The target is NADPH-dependent 7-cyano-7-deazaguanine reductase.

Target sequence: MPNTDVSSLSMLGQQTETAQSPEEAVLEKVPSNHAGTDYVVRFTAPEFTSLCPMTGQPDFAHIVIDYIPGEWLVESKSLKLFLHSFRNHGAFHEDCSIYIAKRIVELLDPRWLRIGAYWYPRGGIPIDVFWQTGKPPEGVWLPEQGVATYRGRG

Starting minibinder sequence: HRARIFPGLSDEDDDDAYLDLSTMAIPYLALKRLPGDSPEDREYREILERIMERIAREYGISLREVEEFIEYLRDNGDESFVERYLR

This is the structural model for those sequences.
């Protein structure tokens, strides 16, 4: 996943059914009509799916991304397809979570972005991954992500 | 271009149905393929069941729709998805 720009091809006029890997997926952006206004856009993928690189079984996460737009918003269909492209791609939870966030930052150059990735456990140790681009801007209302940490079984 | 899941839909709407049904099909098939009843398998089974219930509720997808989609995948689906989950 470190290769973020092997191909910048747009699938113009041909909506590709599914990219076979995150590197093949095309994220798209649209202009913001409210550049200069500090507001938070949240998107949530409560059933994000990737592969465990060790077992080949699916892994699941509840992913929440908040960003404050600059000039661009992410186009929602391309985001859905991008997230879907991880289903046959094996990656550790930490790498996958950071790759998603950085790929979106590269596309949008937002004023601010954070990710919360809340993974369901595979070996009894829950893993959550949190990252942000920097300090949040002052005066912006940032709602809590509201995702409970998975509690293992005793 | 794959054969349509729902012939009366536009290409874009059919693609959206593919994505949504795939989201539920993965935990459904993983659940059917669990090898045993070890404590680890039981915990993973519970996780898969919880994910399926959430998806069914949030996406409005029935088990019948997933089963029909699985037959579609066997006939027409993504080869990598088919090899991994339908063998």
């Amino acid at each position: 996943m470190p290769n973020t720009d092997v191909s910048s091809l747009s699938m113009l006029g041909q909506q590709t059914e599914t990219a076979q890997s995150p590197e093949e997926a095309v994220l798209e952006k649209v202009p913001s009509n409210h550049a200069g206004t500090d507001y938070v856009v949240r998107f949530t993928a409560p059933e994000f799916t990737s592969l465990c690189p060790m077992t080949g079984q699916p892994d699941f996460a509840h992913i929440v991304i908040d960003y404050i737009p600059g000039e661009w918003l992410v186009e929602s269909k391309s985001l859905k397809l991008f997230l879907h492209s991880f289903r046959n791609h094996g990656a550790f939870h930490e790498d996958c979570s950071i790759y998603i966030a950085k790929r979106i930052v590269e596309l949008l150059d937002p004023r601010w972005l954070r990710i919360g990735a809340y993974w369901y456990p595979r070996g009894g140790i829950p893993i959550d991954v949190f990252w942000q681009t920097g300090k949040p801007p002052e005066g912006v209302w940032l709602p809590e992500q509201g995702v409970a940490t998975y509690r293992g079984r005793g | 271009h794959r054969a349509r899941i729902f012939p009366g839909l536009s290409d874009e709407d059919d693609d959206d149905a593919y994505l949504d049904l795939s989201t539920m099909a993965i935990p459904y098939l993983a659940l059917k393929r669990l090898p045993g009843d070890s404590p680890e398998d039981r915990e993973y089974r519970e996780i898969l069941e919880r994910i399926m219930e959430r998806i069914a509720r949030e996406y409005g997808i029935s088990l019948r729709e997933v089963e029909e989609f699985i037959e579609y995948l066997r006939d027409n689906g993504d080869e990598s998805f088919v090899e991994r989950y339908l063998r």

All structures and outcomes here are computed, not measured, with each effect resting on how a predictive model rates the interface.

The first variant, D16T+I26E+E46R, ranks far lower than the starting design, which remains the incumbent. In the binder's helix 1, Asp16 originally pairs with target Lys77, and Ile26 lies against target Thr49, Pro58 and Arg87; Glu46 in helix 2 has no lasting partner. The variant cannot be placed reliably on the target. Burying a charge at position 26 and removing a salt bridge are both plausible causes.

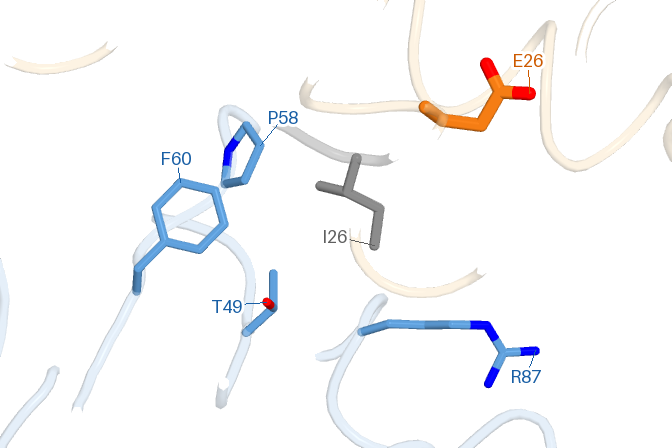
I26E beside target Thr49, Pro58, Phe60 and Arg87, with the old side chain gray, the new one orange and target residues blue. The close-ups each come from a single predicted structure, whose polar contacts are dashed; a bond that most other predictions lack is treated as absent in the text.

P27A strengthens predicted binding and becomes the incumbent. Proline in helix 1 rests on target Phe60, which alanine only grazes. The binder shifts, gaining a hydrogen bond from its Arg84 to target Asn88 while losing contacts that include its Asp20 salt bridge to target Lys80. Proline interrupts a helix's backbone hydrogen bonding, so the benefit may come from a more regular helix.

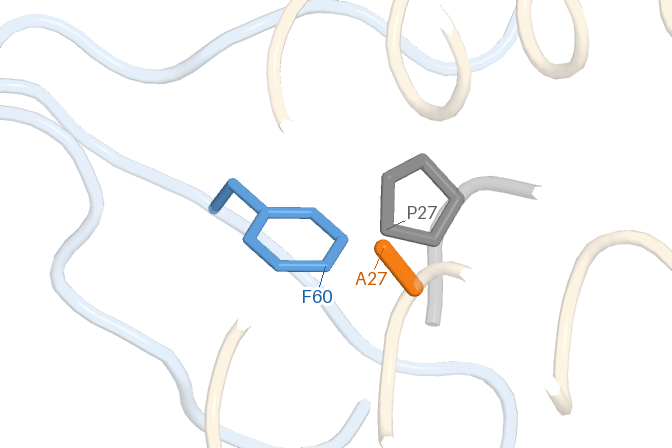
P27A beside target Phe60.

With E40A, the ranking is essentially unchanged, and the incumbent stays. Glu40 in the binder's helix 2 leans on target Gly123, while alanine hardly reaches it. This contact seems to contribute little.

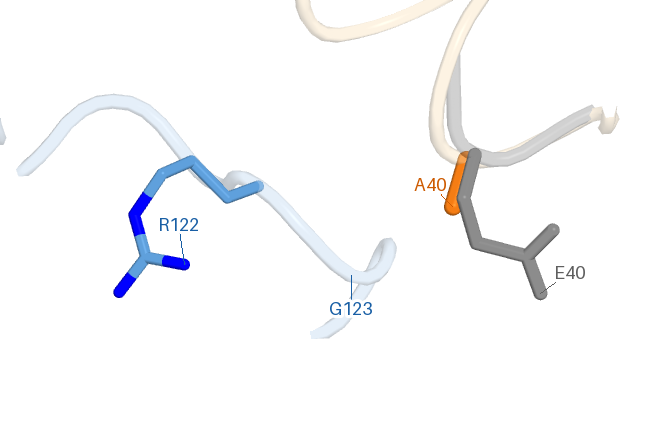
E40A near target Arg122 and Gly123.

Predicted binding is weaker for D15E+T23I+Y44I. In the binder's helix 1, Glu15 keeps the salt bridge to target Lys77 but drops a hydrogen bond to target Thr16, and Ile23 sits closer to target Thr49. In helix 2, Ile44 gives up tyrosine's contacts with target Gln57, Pro58 and Arg122, including a hydrogen bond to the Pro58 backbone. That loss is the likeliest cause, though it is not isolated.

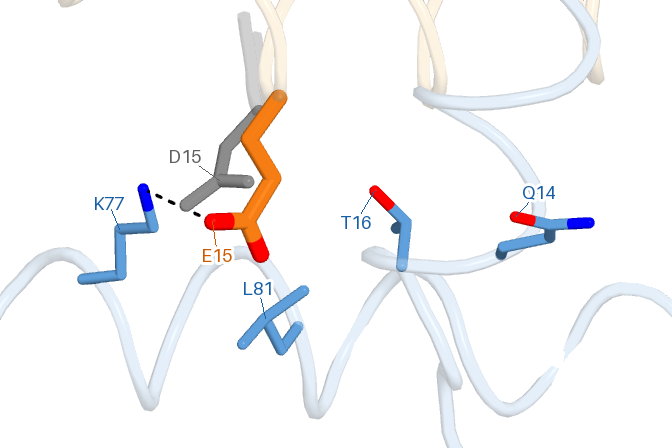
D15E among target Gln14, Thr16, Lys77 and Leu81.

F81Y ranks lower than the incumbent. The ring in helix 4 still meets target Arg87 and now reaches Asn88 too, while a shift brings binder Tyr18 onto target Gly13. These added contacts do not explain the decline.

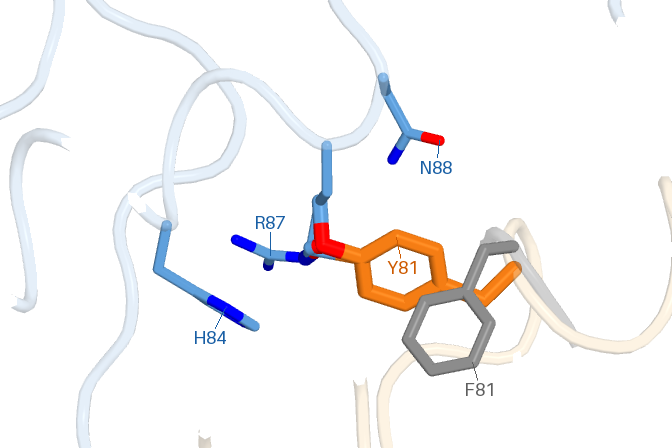
F81Y with target His84, Arg87 and Asn88.

Next, E40D+D78G+E79N weakens predicted binding. Binder Asp40 still touches target Gly123, but Gly78 in the loop has no partner, and neutral Asn79 in helix 4 forfeits a salt bridge to target Arg87. The binder moves, and its Ser80 and Arg84 lose their hydrogen bonds to target Asn88. Lost charge pairing and a more flexible loop could both contribute.

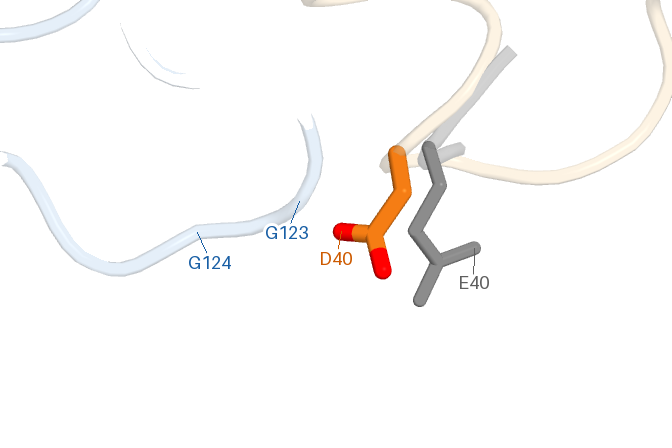
E40D next to target Gly123 and Gly124.

E43V ranks about level with the incumbent and is not kept. This helix 2 position trades a hydrogen bond to the backbone of target Gly123 for nonpolar contact with target Tyr150. Contacts also appear near the target's N terminus, with no net benefit.

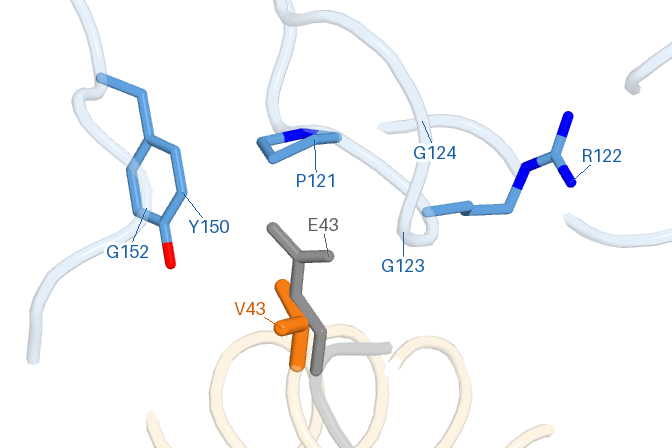
E43V near target Pro121, Gly123 and Tyr150.

For Y18R, predicted binding is weaker. The tyrosine in helix 1 lies against target Thr18, whereas arginine finds no stable partner, and binder Ser80 loses its hydrogen bond to target Asn88. A flat ring probably suits this surface better than a flexible, charged chain.

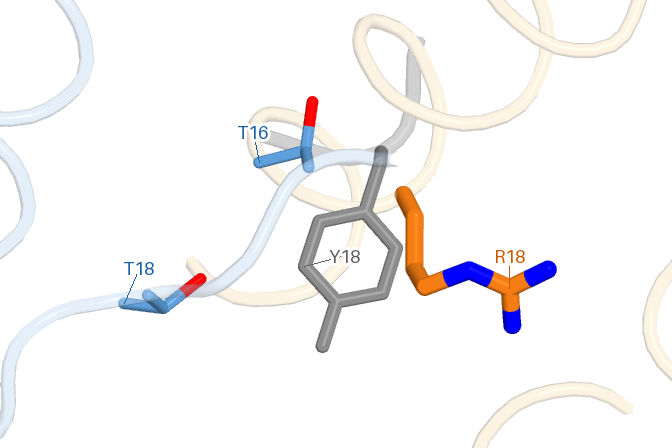
Y18R beside target Thr16 and Thr18.

D15L+S22T+I47T ranks higher, and all three changes are carried forward. In the binder's helix 1, Leu15 stays against target Lys77 without aspartate's polar bonds, and Thr22 turns a glancing contact with target His84 into a firm one. In helix 2, the smaller Thr47 keeps target Tyr120 but releases Pro121 and Tyr150. Leucine's preference for helices or the extra methyl at position 22 may help, but no single change can be credited.

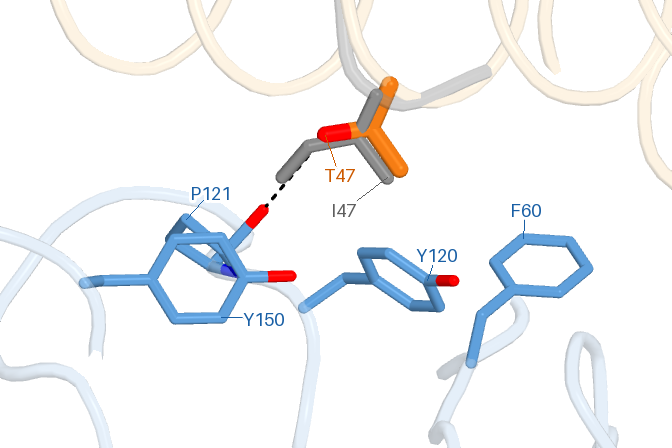
I47T with target Phe60, Tyr120, Pro121 and Tyr150.

E65K+S80L gives stronger predicted binding and takes over as the incumbent. Position 65 in helix 3 has no steady target contact before or after. In helix 4, Leu80 replaces serine's hydrogen bond to target Asn88 with packing against target Gln20 and Asn88, and its backbone hydrogen bonds to Gln20. As the binder resettles, its Tyr72 bonds to the backbone of target Ser10, and its Asp78 meets Gln20. The contacts point to Leu80, although it is not tested alone.

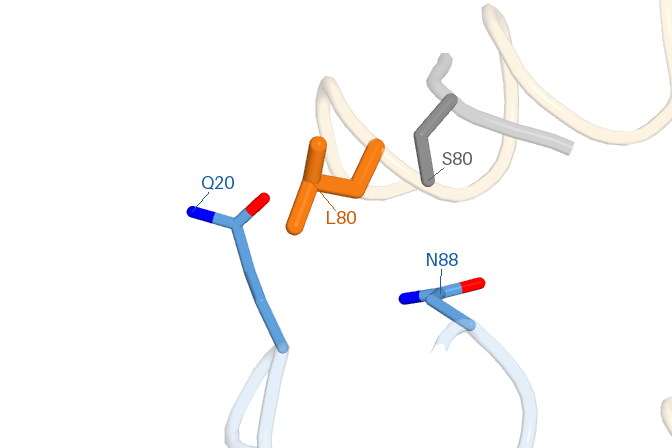
S80L with target Gln20 and Asn88.

N76P+E79D+L80F ranks lower. Binder Asn76 in helix 3 hydrogen bonds to target Gln14, Glu79 brushes target Gln20, and Leu80 holds Gln20 and Asn88; none of their replacements keeps a partner. In the shifted pose, binder Tyr72 also leaves target Ser10. Proline may distort the helix, or phenylalanine may be too bulky here.

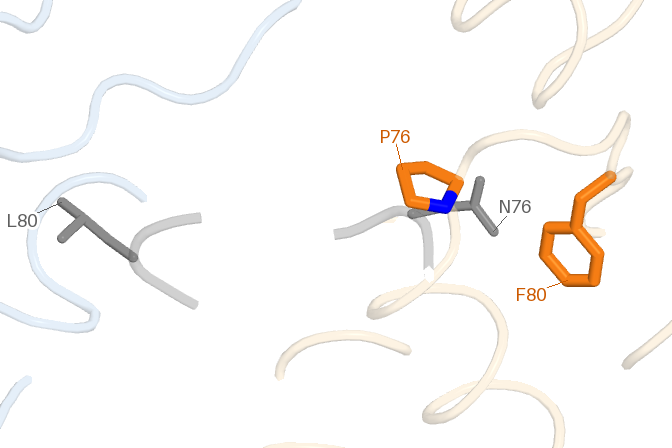
L80F and N76P, with the old binder laid onto the new pose and no target residue near enough to draw.

Predicted binding weakens with E43W+L80A. Binder Glu43 rests on target Pro121, but the larger tryptophan only skims it and nearby residues. Binder Ala80 scarcely reaches target Gln20 and Asn88, and the backbone bond to Gln20 disappears. Since position 43 tolerates valine earlier, shortening Leu80 is the more likely cause.

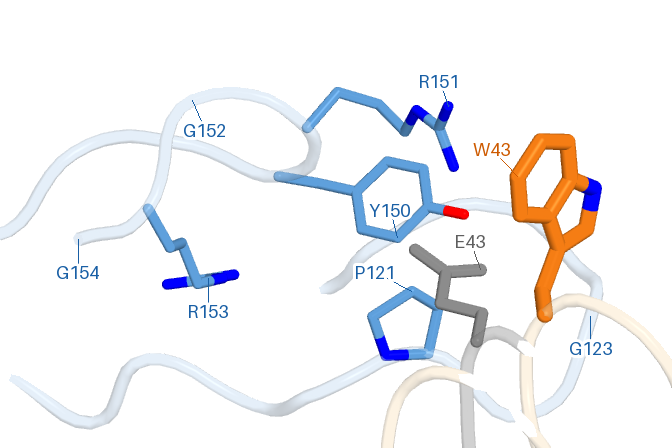
E43W near target Pro121, Gly123, Tyr150 and Arg151.

The variant P39H+D78L ranks below the incumbent. Position 39 in helix 2 has no lasting target contact in either form. In the binder's loop, Asp78 touches target Gln20, forms a salt bridge with Arg87 and hydrogen bonds to Asn88. Leucine can make neither polar bond and merely brushes target Gln15 as the binder moves, suggesting that this site favors a carboxylate.

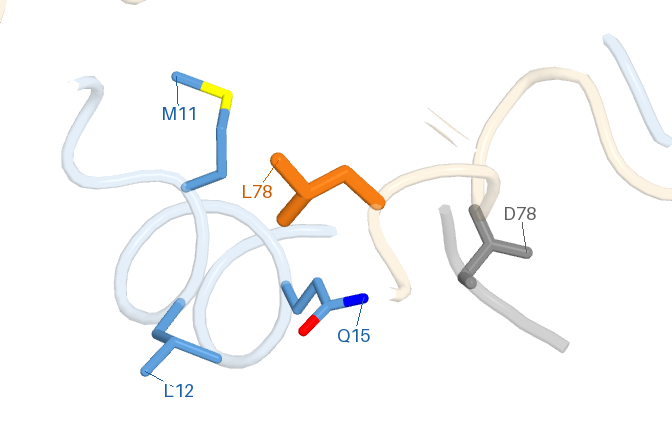
D78L near target Met11, Leu12 and Gln15, with the old binder laid onto the new pose.

I26T+Y44E yields weaker predicted binding. Binder Thr26 keeps target Pro58 but loses Thr49. Binder Glu44 gains a hydrogen bond to target Gln57 and a salt bridge to Arg122, yet gives up the bond to the Pro58 backbone. The pose shifts, breaking bonds to target Ser10 and Gln20. The new polar pairs apparently cannot make up for what the larger side chains provide.

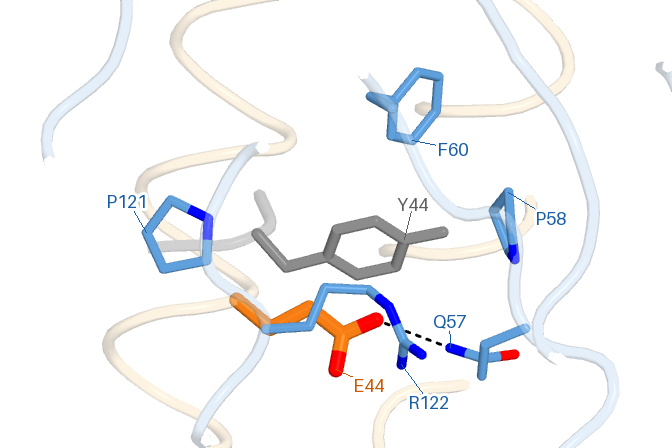
Y44E among target Gln57, Pro58 and Arg122.

With L80S+F81H, the design ranks lower. Binder His81 gains contact with target Thr18 and a hydrogen bond to target His84, while the backbone at position 80 switches its bond from target Gln20 to Asn88. Binder Asp78, however, loses its hold on target Gln20, Arg87 and Asn88, which probably outweighs the gains.

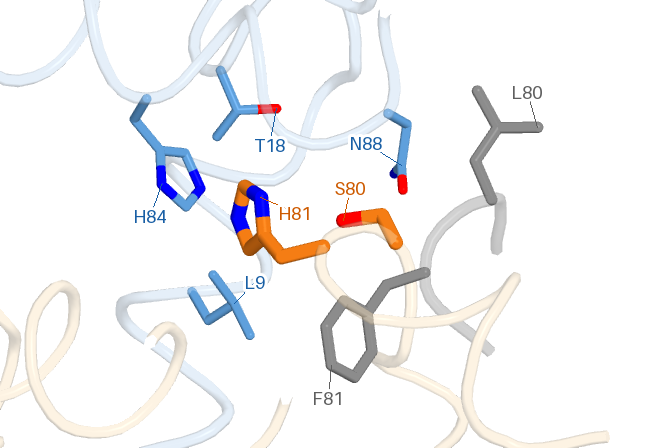
F81H and L80S near target Leu9, Thr18, His84 and Asn88, with the old binder laid onto the new pose.

Y44F weakens predicted binding. Only a hydroxyl is removed, and the ring still lies against target Gln57 and Arg122, now adding Pro58 and Phe60. But the hydrogen bond to the Pro58 backbone is gone, and the shifted binder loses bonds to target Asn88 and Gln20. This single change suggests that the hydroxyl helps position the whole binder.

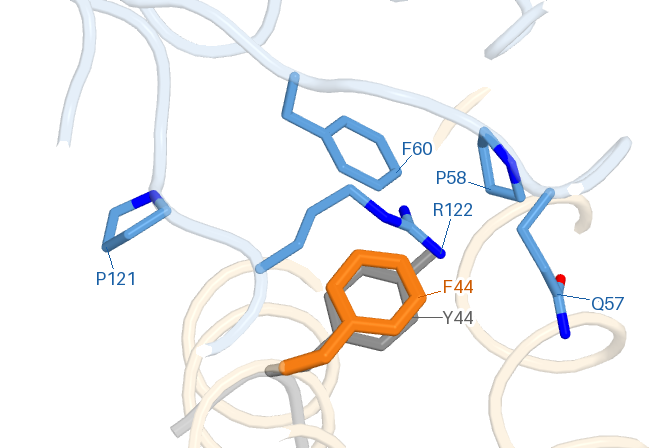
Y44F among target Gln57, Pro58, Phe60 and Arg122.

L48W ranks lower. Leucine in helix 2 sits on target Phe60, and tryptophan extends to target Thr49 and Pro58 as well. The binder moves, drawing its Asp78 and Leu80 away from target Gln20. The large ring may act as a wedge, adding local contact at the expense of the fit elsewhere.

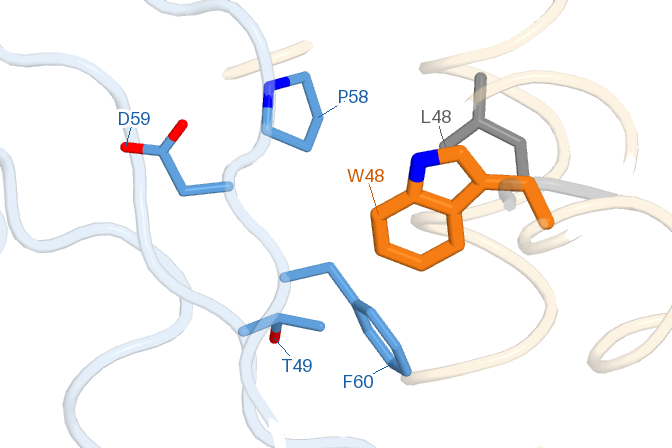
L48W beside target Thr49, Pro58, Asp59 and Phe60.

The best design overall carries D15L+S22T+P27A+I47T+E65K+S80L. It ranks far higher than the start, and its interface is predicted with confidence.

Final sequence: HRARIFPGLSDEDDLDAYLDLTTMAIAYLALKRLPGDSPEDREYRETLERIMERIAREYGISLRKVEEFIEYLRDNGDELFVERYLR

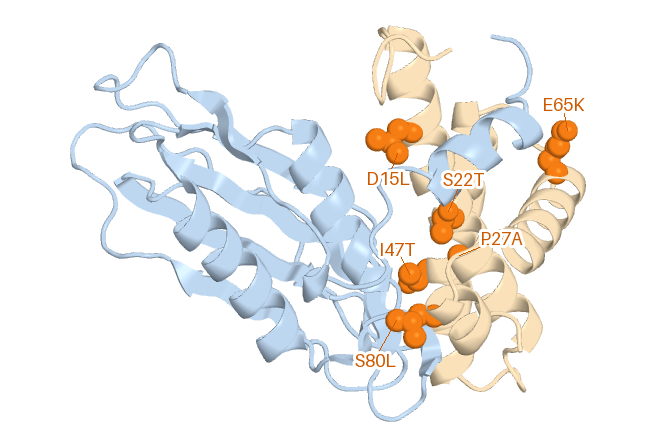
The final complex, with the target pale blue, the binder pale orange and side chains that differ from the start as orange spheres.

Against this target, the predictions favor medium-sized nonpolar side chains over target Thr49, Pro58 and Phe60, supplied by binder Ile26 and Leu48, with alanine rather than proline at position 27. Position 44 does best as tyrosine, whose hydroxyl reaches the target's Pro58 backbone. Elsewhere in helix 1, they favor aromatic Tyr18, along with Leu15 and Thr22, which are supported only as a group with Thr47 in helix 2.

At target Gln20, Arg87 and Asn88, the predictions favor an acidic binder Asp78 beside an aliphatic Leu80, though this evidence comes from combined changes, and they prefer phenylalanine to tyrosine at position 81. Every variant that loses the backbone hydrogen bond from position 80 to target Gln20 ranks lower. Binder positions 40 and 43 appear more forgiving. The changes to avoid, as modelled, are polar residues at 26, arginine at 18, removal of the hydroxyl at 44 and a bulky ring at 48. An added contact is worth judging by what happens across the rest of the interface.